The target was the thiosulfate sulfurtransferase GlpE from Gammaproteobacteria.

Target sequence: MSNWTHITADELLPNITEWNIVDIRDGNAFSQGHIPGAFHLTNDNVYDYIHKHDFTTPLVVVCYVGNSSRGAAEVLSNSGFENVYSLDGGMSFWRSAHPNIIEFQDD

Starting minibinder sequence: SEEEEEREIEELFEEFIRENREEVERVAEEYNVPYEEFKGMIERVFETFLRSPEIRGLPLRERVELFREAWGSVIELFRRFFRALQQ

A model of the two together, with the target as the first chain:
Amino acid sequence: MSNWTHITADELLPNITEWNIVDIRDGNAFSQGHIPGAFHLTNDNVYDYIHKHDFTTPLVVVCYVGNSSRGAAEVLSNSGFENVYSLDGGMSFWRSAHPNIIEFQDD
Amino acid sequence: SEEEEEREIEELFEEFIRENREEVERVAEEYNVPYEEFKGMIERVFETFLRSPEIRGLPLRERVELFREAWGSVIELFRRFFRALQQ
């Protein structure tokens, strides 16, 4: 049933424009830096996300340090997403590995 | 047919969710997720479970009984999920 796996920041980097990325951190954390193109997944929009997004494109789940994204990856995999990943080390490791590849919320 | 199975799965899901309505309502309220949205997310997990290769050879009602046995784990996984998305 659980069909998710780990991915590192270096493994994710070449795919950030082609794969789907969801960030489950709070809104302030998201605004102050997220992986380019990441969608801020919240309790207010998760239903729509699950019911309107492409299940075949790989989906990467990002949290603060890589712990809660594993449970979220499990839920999303159980919801029918075919290739779900949890980002090792979360946004913390991404900032360390790729400090110049970070998007800030406009507005 | 596939269409008949899909309709049958929908009917079995509605039966399942009626049996568990109060628990689903409590979790939805706890995390401020609309009931109908949470129900829809559970439906996706239910359908994915019933179609898993490990049990696909079983009669559909037996597959639903296996889901009933897993429900405690499923609802707890959703509680942890919603809590994570709150932060």

All structures and effects on binding described here were computed, not measured.

The first substitution, L85Q, fell in the binder's third helix, where Leu85 nestled among the target's Ile24, Leu41, Thr42, Asn43 and Val46. The variant was predicted to engage the target far less strongly than the parent sequence, meaning the best design so far, and it could not be placed reliably. Glutamine probably suffered from bringing a polar amide into a largely hydrophobic pocket.

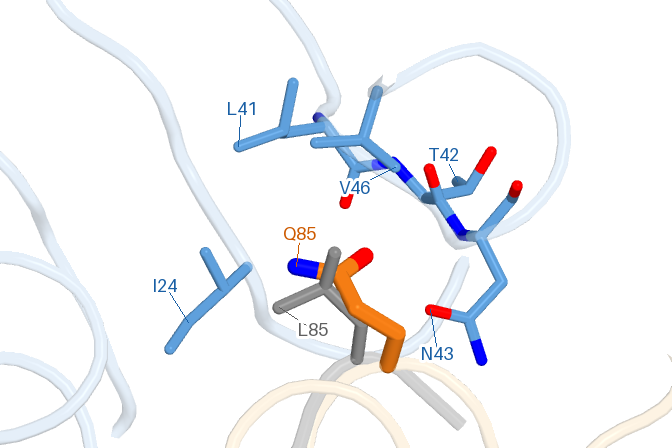
L85Q overlaid on the parent's pose near target Ile24, Leu41, Thr42, Asn43 and Val46, with the old side chain gray, the new one orange and the target's residues blue. Each close-up shows one of several predicted models, with close polar atoms joined by dashes; the discussion ignores those that don't recur across predictions.

L77F changed a leucine earlier in the same helix that lay against target Glu74 and Val75. Its computed affinity was much lower than the parent's, and again no trustworthy binding mode emerged. A rigid aromatic ring may have been too bulky to fit against this target helix.

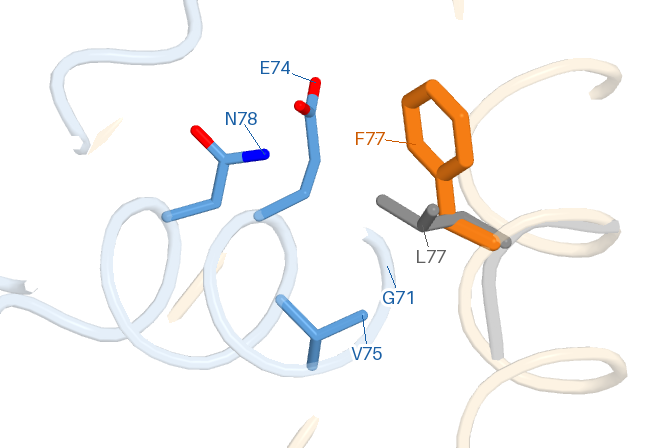
L77F beside target Gly71, Glu74, Val75 and Asn78.

Ala84, also in the third helix, only grazed target Ile24 and Ser68 before the substitution A84M. This variant was classed as affinity-lowering in the prediction. Methionine made fuller contact with both residues, but its long side chain presumably needed more room than the site offered. More contact did not by itself make a better design.

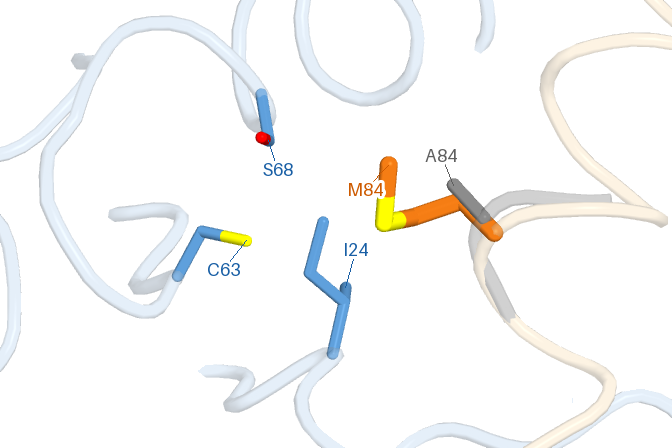
A84M with target Ile24, Cys63 and Ser68.

F81V replaced a third-helix phenylalanine whose ring rested on target Val46, Ala72 and Val75. The variant was expected to bind far more weakly than the parent sequence, and its position on the target was uncertain. Valine kept the hydrophobic character but probably lacked the reach to cover this patch of small nonpolar side chains.

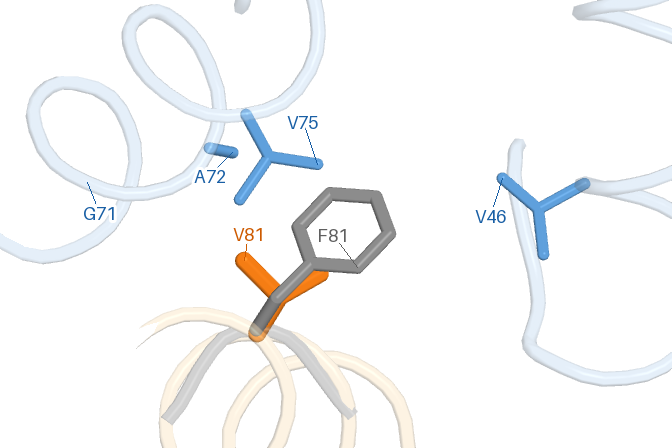
F81V overlaid on the parent's pose, with target Val46, Gly71, Ala72 and Val75.

L77I exchanged the leucine against target Glu74 and Val75 for its isomer. The modelled affinity fell far below the parent's. Isoleucine still touched Glu74 but no longer Val75. Since the two side chains are the same size, shape was the likely cause: isoleucine branches right next to the backbone, which restricts how it can lie on a helix.

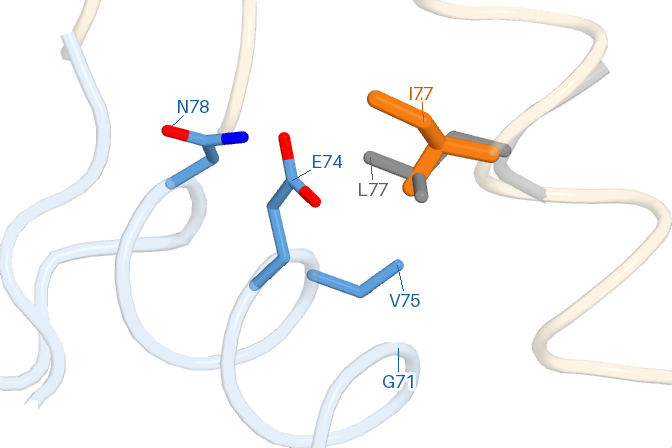
L77I next to target Gly71, Glu74, Val75 and Asn78.

In F82D, the residue replaced was a third-helix phenylalanine that leaned on target Asn43 and hydrogen-bonded to it through the binder's backbone. The prediction marked this variant as strongly affinity-lowering. Aspartate made its own hydrogen bond to Asn43, but the packing and the backbone bond were gone, and the binder sat differently on the target. A small charged group was apparently a poor replacement for the ring's broad face.

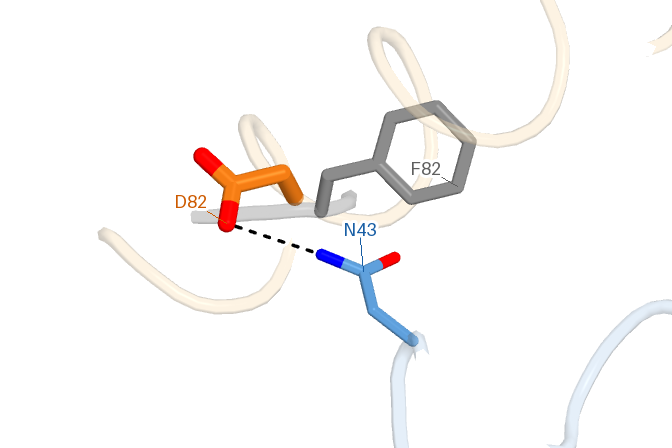
F82D with target Asn43.

E36D shortened a glutamate in the binder's second helix that just brushed target Tyr47. The variant was predicted to engage the target about as strongly as the parent sequence. Aspartate kept both the charge and the marginal contact, so little had changed at the edge of the interface.

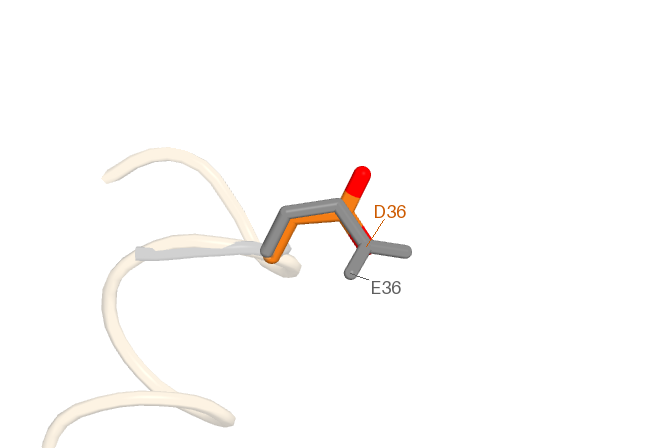
E36D, with no target residue close enough to be drawn.

A84V returned to the alanine that lightly touched target Ile24 and Ser68. Its computed affinity was about the same as the parent's. Valine settled against both residues, as methionine had, but without the penalty. The site seemed to have room for a compact side chain, while offering no reward for filling it.

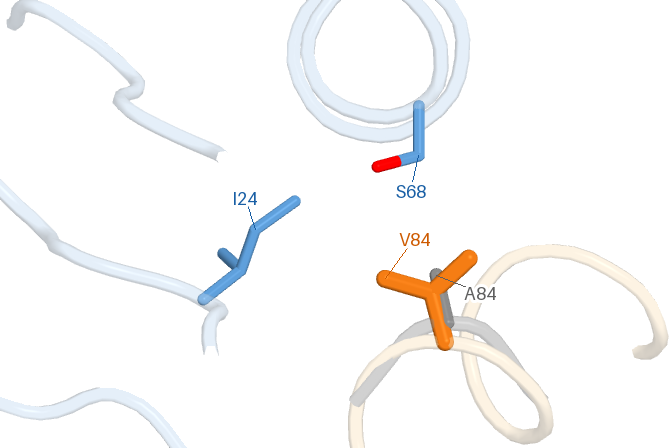
A84V beside target Ile24 and Ser68.

E37H altered a second-helix glutamate that lay against target Tyr47. The variant was predicted to be affinity-enhancing and became the new parent sequence. Histidine contacted the same tyrosine, so the gain was not a matter of new partners. Its imidazole may have suited the aromatic ring better than a carboxylate did, though the contacts alone did not establish this.

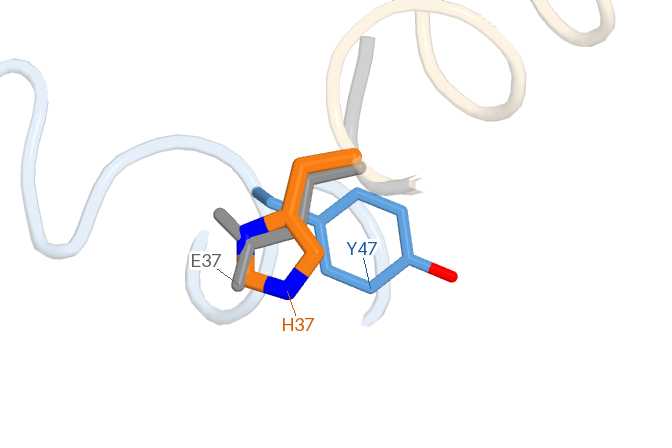
E37H with target Tyr47.

With His37 in place, F81D revisited the phenylalanine covering target Val46, Ala72 and Val75. The variant was modelled as binding far less strongly than the parent, and no dependable placement was found. Aspartate removed the ring and put a charge against a nonpolar surface. Together with the valine result, this suggested that the position needed a large hydrophobic side chain.

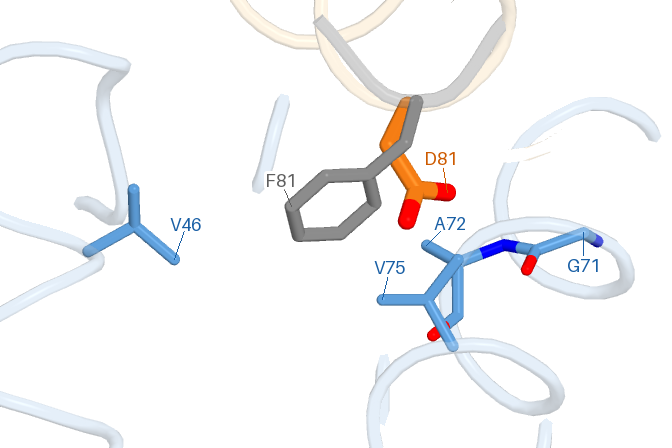
F81D overlaid on the parent's pose, with target Val46, Gly71, Ala72 and Val75.

F82I put an aliphatic side chain in place of the ring against target Asn43. The predicted affinity was much lower than the parent's. The backbone hydrogen bond survived, but isoleucine did not pack against Asn43, and in the second helix the binder's Arg44 lost touch with target His51. Hydrophobicity alone was evidently insufficient; what both aspartate and isoleucine lacked was a flat ring.

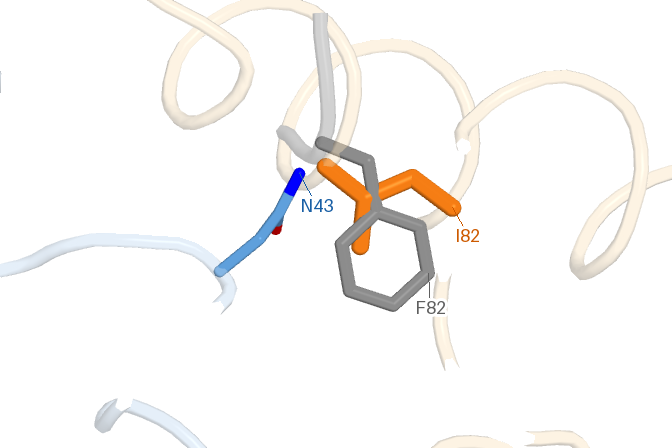
F82I beside target Asn43.

L12F lay in the binder's first helix, where Leu12 had no consistent contact with the target. The variant came out as affinity-preserving in the prediction. Phenylalanine made no lasting contact either, and the extra bulk seemed to be accommodated without disturbing the binding helices.

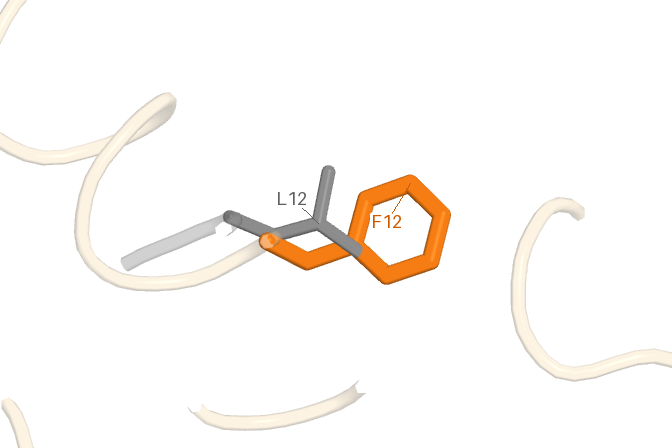
L12F, with no target residue near enough to be shown.

L85F enlarged the leucine that, in the current parent, sat among target Ile24, Leu41, Thr42 and Val46. The variant was expected to engage the target far less strongly than the parent. Phenylalanine kept Ile24, Leu41 and Thr42 and reached Asn43, but lost Val46. Taken with glutamine, this implied a pocket selective for shape as well as hydrophobicity, in which the ring could not sit as leucine did.

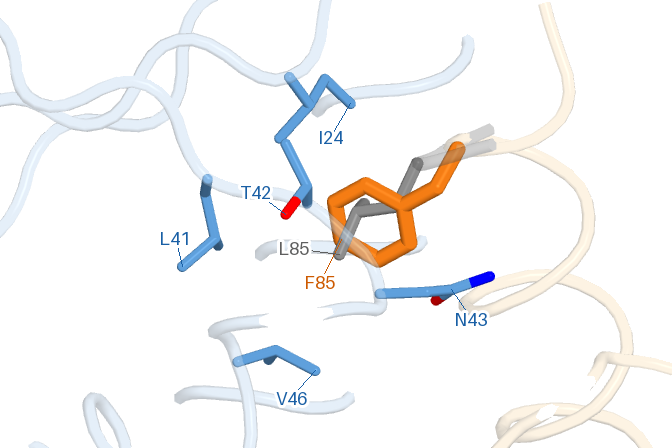
L85F among target Ile24, Leu41, Thr42, Asn43 and Val46.

L77Q placed an amide where leucine had lain against target Glu74 and Val75. Its computed affinity was higher than the parent's, and it was carried forward along with His37. Glutamine gave up Val75 but still lay along Glu74, and it hydrogen-bonded to both Glu74 and Asn78. Elsewhere, binder Phe81 gained contact with target Leu76, and binder Gln87 with target Thr42.

Isoleucine had also lost Val75, but had offered nothing in return. Glutamine, slimmer than phenylalanine and more flexible than isoleucine, could probably follow the target's surface and satisfy its polar groups.

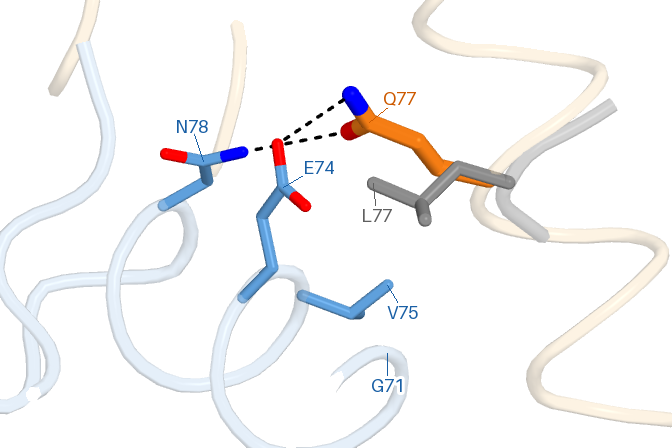
L77Q with target Gly71, Glu74, Val75 and Asn78.

F82H, made on this new parent, swapped the phenylalanine against target Asn43 for a smaller, polar ring. The variant was predicted to preserve affinity, and the parent sequence was retained. Histidine kept the packing and the backbone hydrogen bond and added another hydrogen bond to Asn43. Binder Leu85 also picked up Asn43, while binder Gln87 let go of target Thr42. This supported the idea that a flat ring mattered most here, with the extra bond bringing no net benefit.

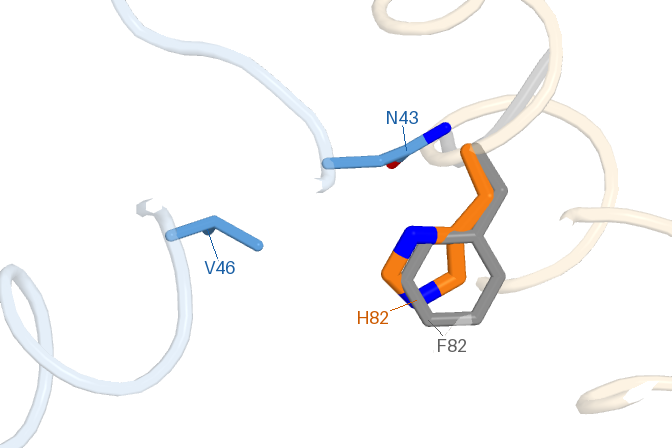
F82H beside target Asn43 and Val46.

Q77K replaced the glutamine that lay along target Glu74 and hydrogen-bonded to it and to Asn78. The variant was modelled as engaging the target about as strongly as the parent, which therefore kept Gln77. Lysine stayed against Glu74 and traded the hydrogen bonds for a salt bridge with it. Either long, flexible side chain seemed to serve, provided its tip could pair with the glutamate.

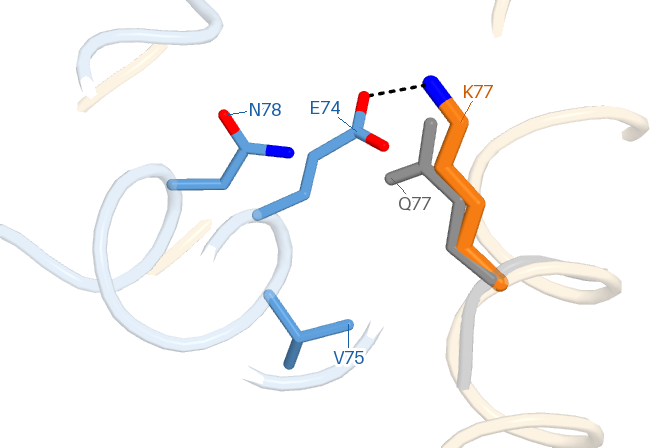
Q77K with target Glu74, Val75 and Asn78.

E54S changed a glutamate in the loop after the binder's second helix, which made only glancing contact with target Met1. The expected affinity was essentially the same as the parent's. Serine had no persistent contact with the target, and binder Gln87 again lost Thr42. Neither of these peripheral contacts appeared to contribute much.

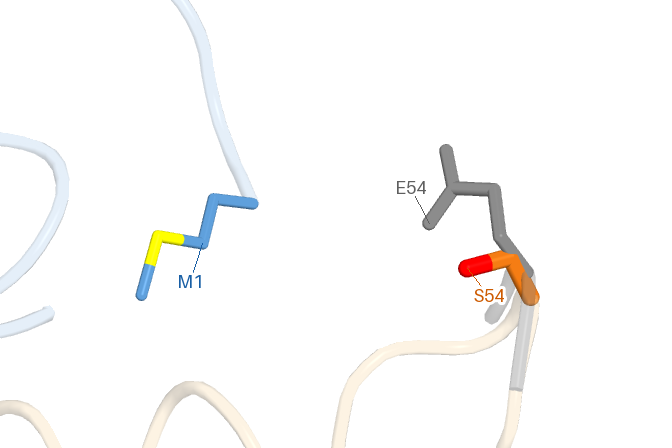
E54S with target Met1.

V45Q substituted a second-helix valine that rested against target Asn78. The prediction classed it as affinity-preserving, and it was not carried forward. Glutamine kept the Asn78 contact and added hydrogen bonds to Ser79 and the backbone of Val75. Those bonds may only have repaid the cost of stripping water from the amide and fixing a flexible side chain in place.

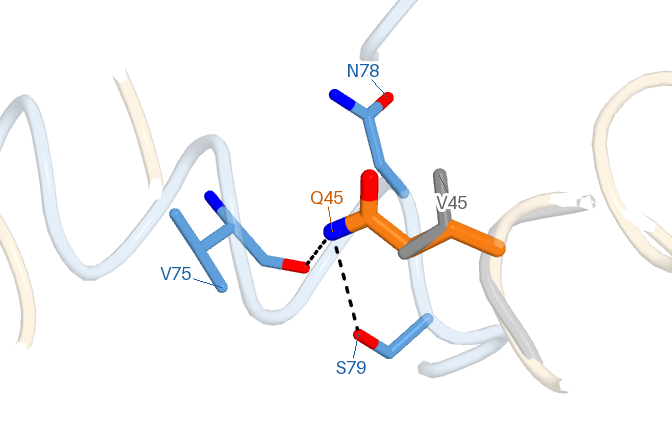
V45Q beside target Val75, Asn78 and Ser79.

The best design overall was E37H/L77Q, which had a confidently modelled interface and was predicted to bind far more strongly than the starting design.

Final sequence: SEEEEEREIEELFEEFIRENREEVERVAEEYNVPYEHFKGMIERVFETFLRSPEIRGLPLRERVELFREAWGSVIEQFRRFFRALQQ

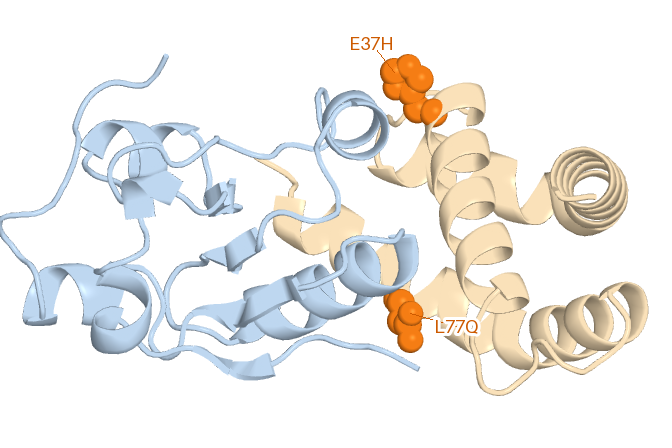
The final complex, with the target pale blue, the binder pale orange and the substituted side chains, His37 and Gln77, as orange spheres.

Taken together, the predictions favored a binder anchored by its third helix. They called for a large hydrophobic side chain at position 81, where phenylalanine covered target Val46, Ala72, Val75 and Leu76, and for leucine at 85, in the pocket of target Ile24, Leu41, Thr42 and Val46. Position 82 needed a flat ring, phenylalanine or histidine, against target Asn43, and position 77 did best with glutamine or lysine paired with target Glu74.

In the second helix, histidine was preferred to glutamate at 37, facing target Tyr47. Binder Met41, Arg44 and Thr48 extended the interface across the target's Val46, Ile50, His51, Phe55, Asn78 and Ser79, but they were never varied, nor were binder Val33 and Phe78. Binder positions 12, 36, 45 and 54 tolerated the substitutions tried without predicted gain.

The choices to avoid, according to the predictions, were valine or aspartate at 81, glutamine or phenylalanine at 85, aspartate or isoleucine at 82, and phenylalanine or isoleucine at 77. Position 84 was best kept compact, as alanine or valine and not methionine. Added contacts and hydrogen bonds were no guarantee of higher predicted affinity, which seemed to depend more on matching the shape and polarity of each site.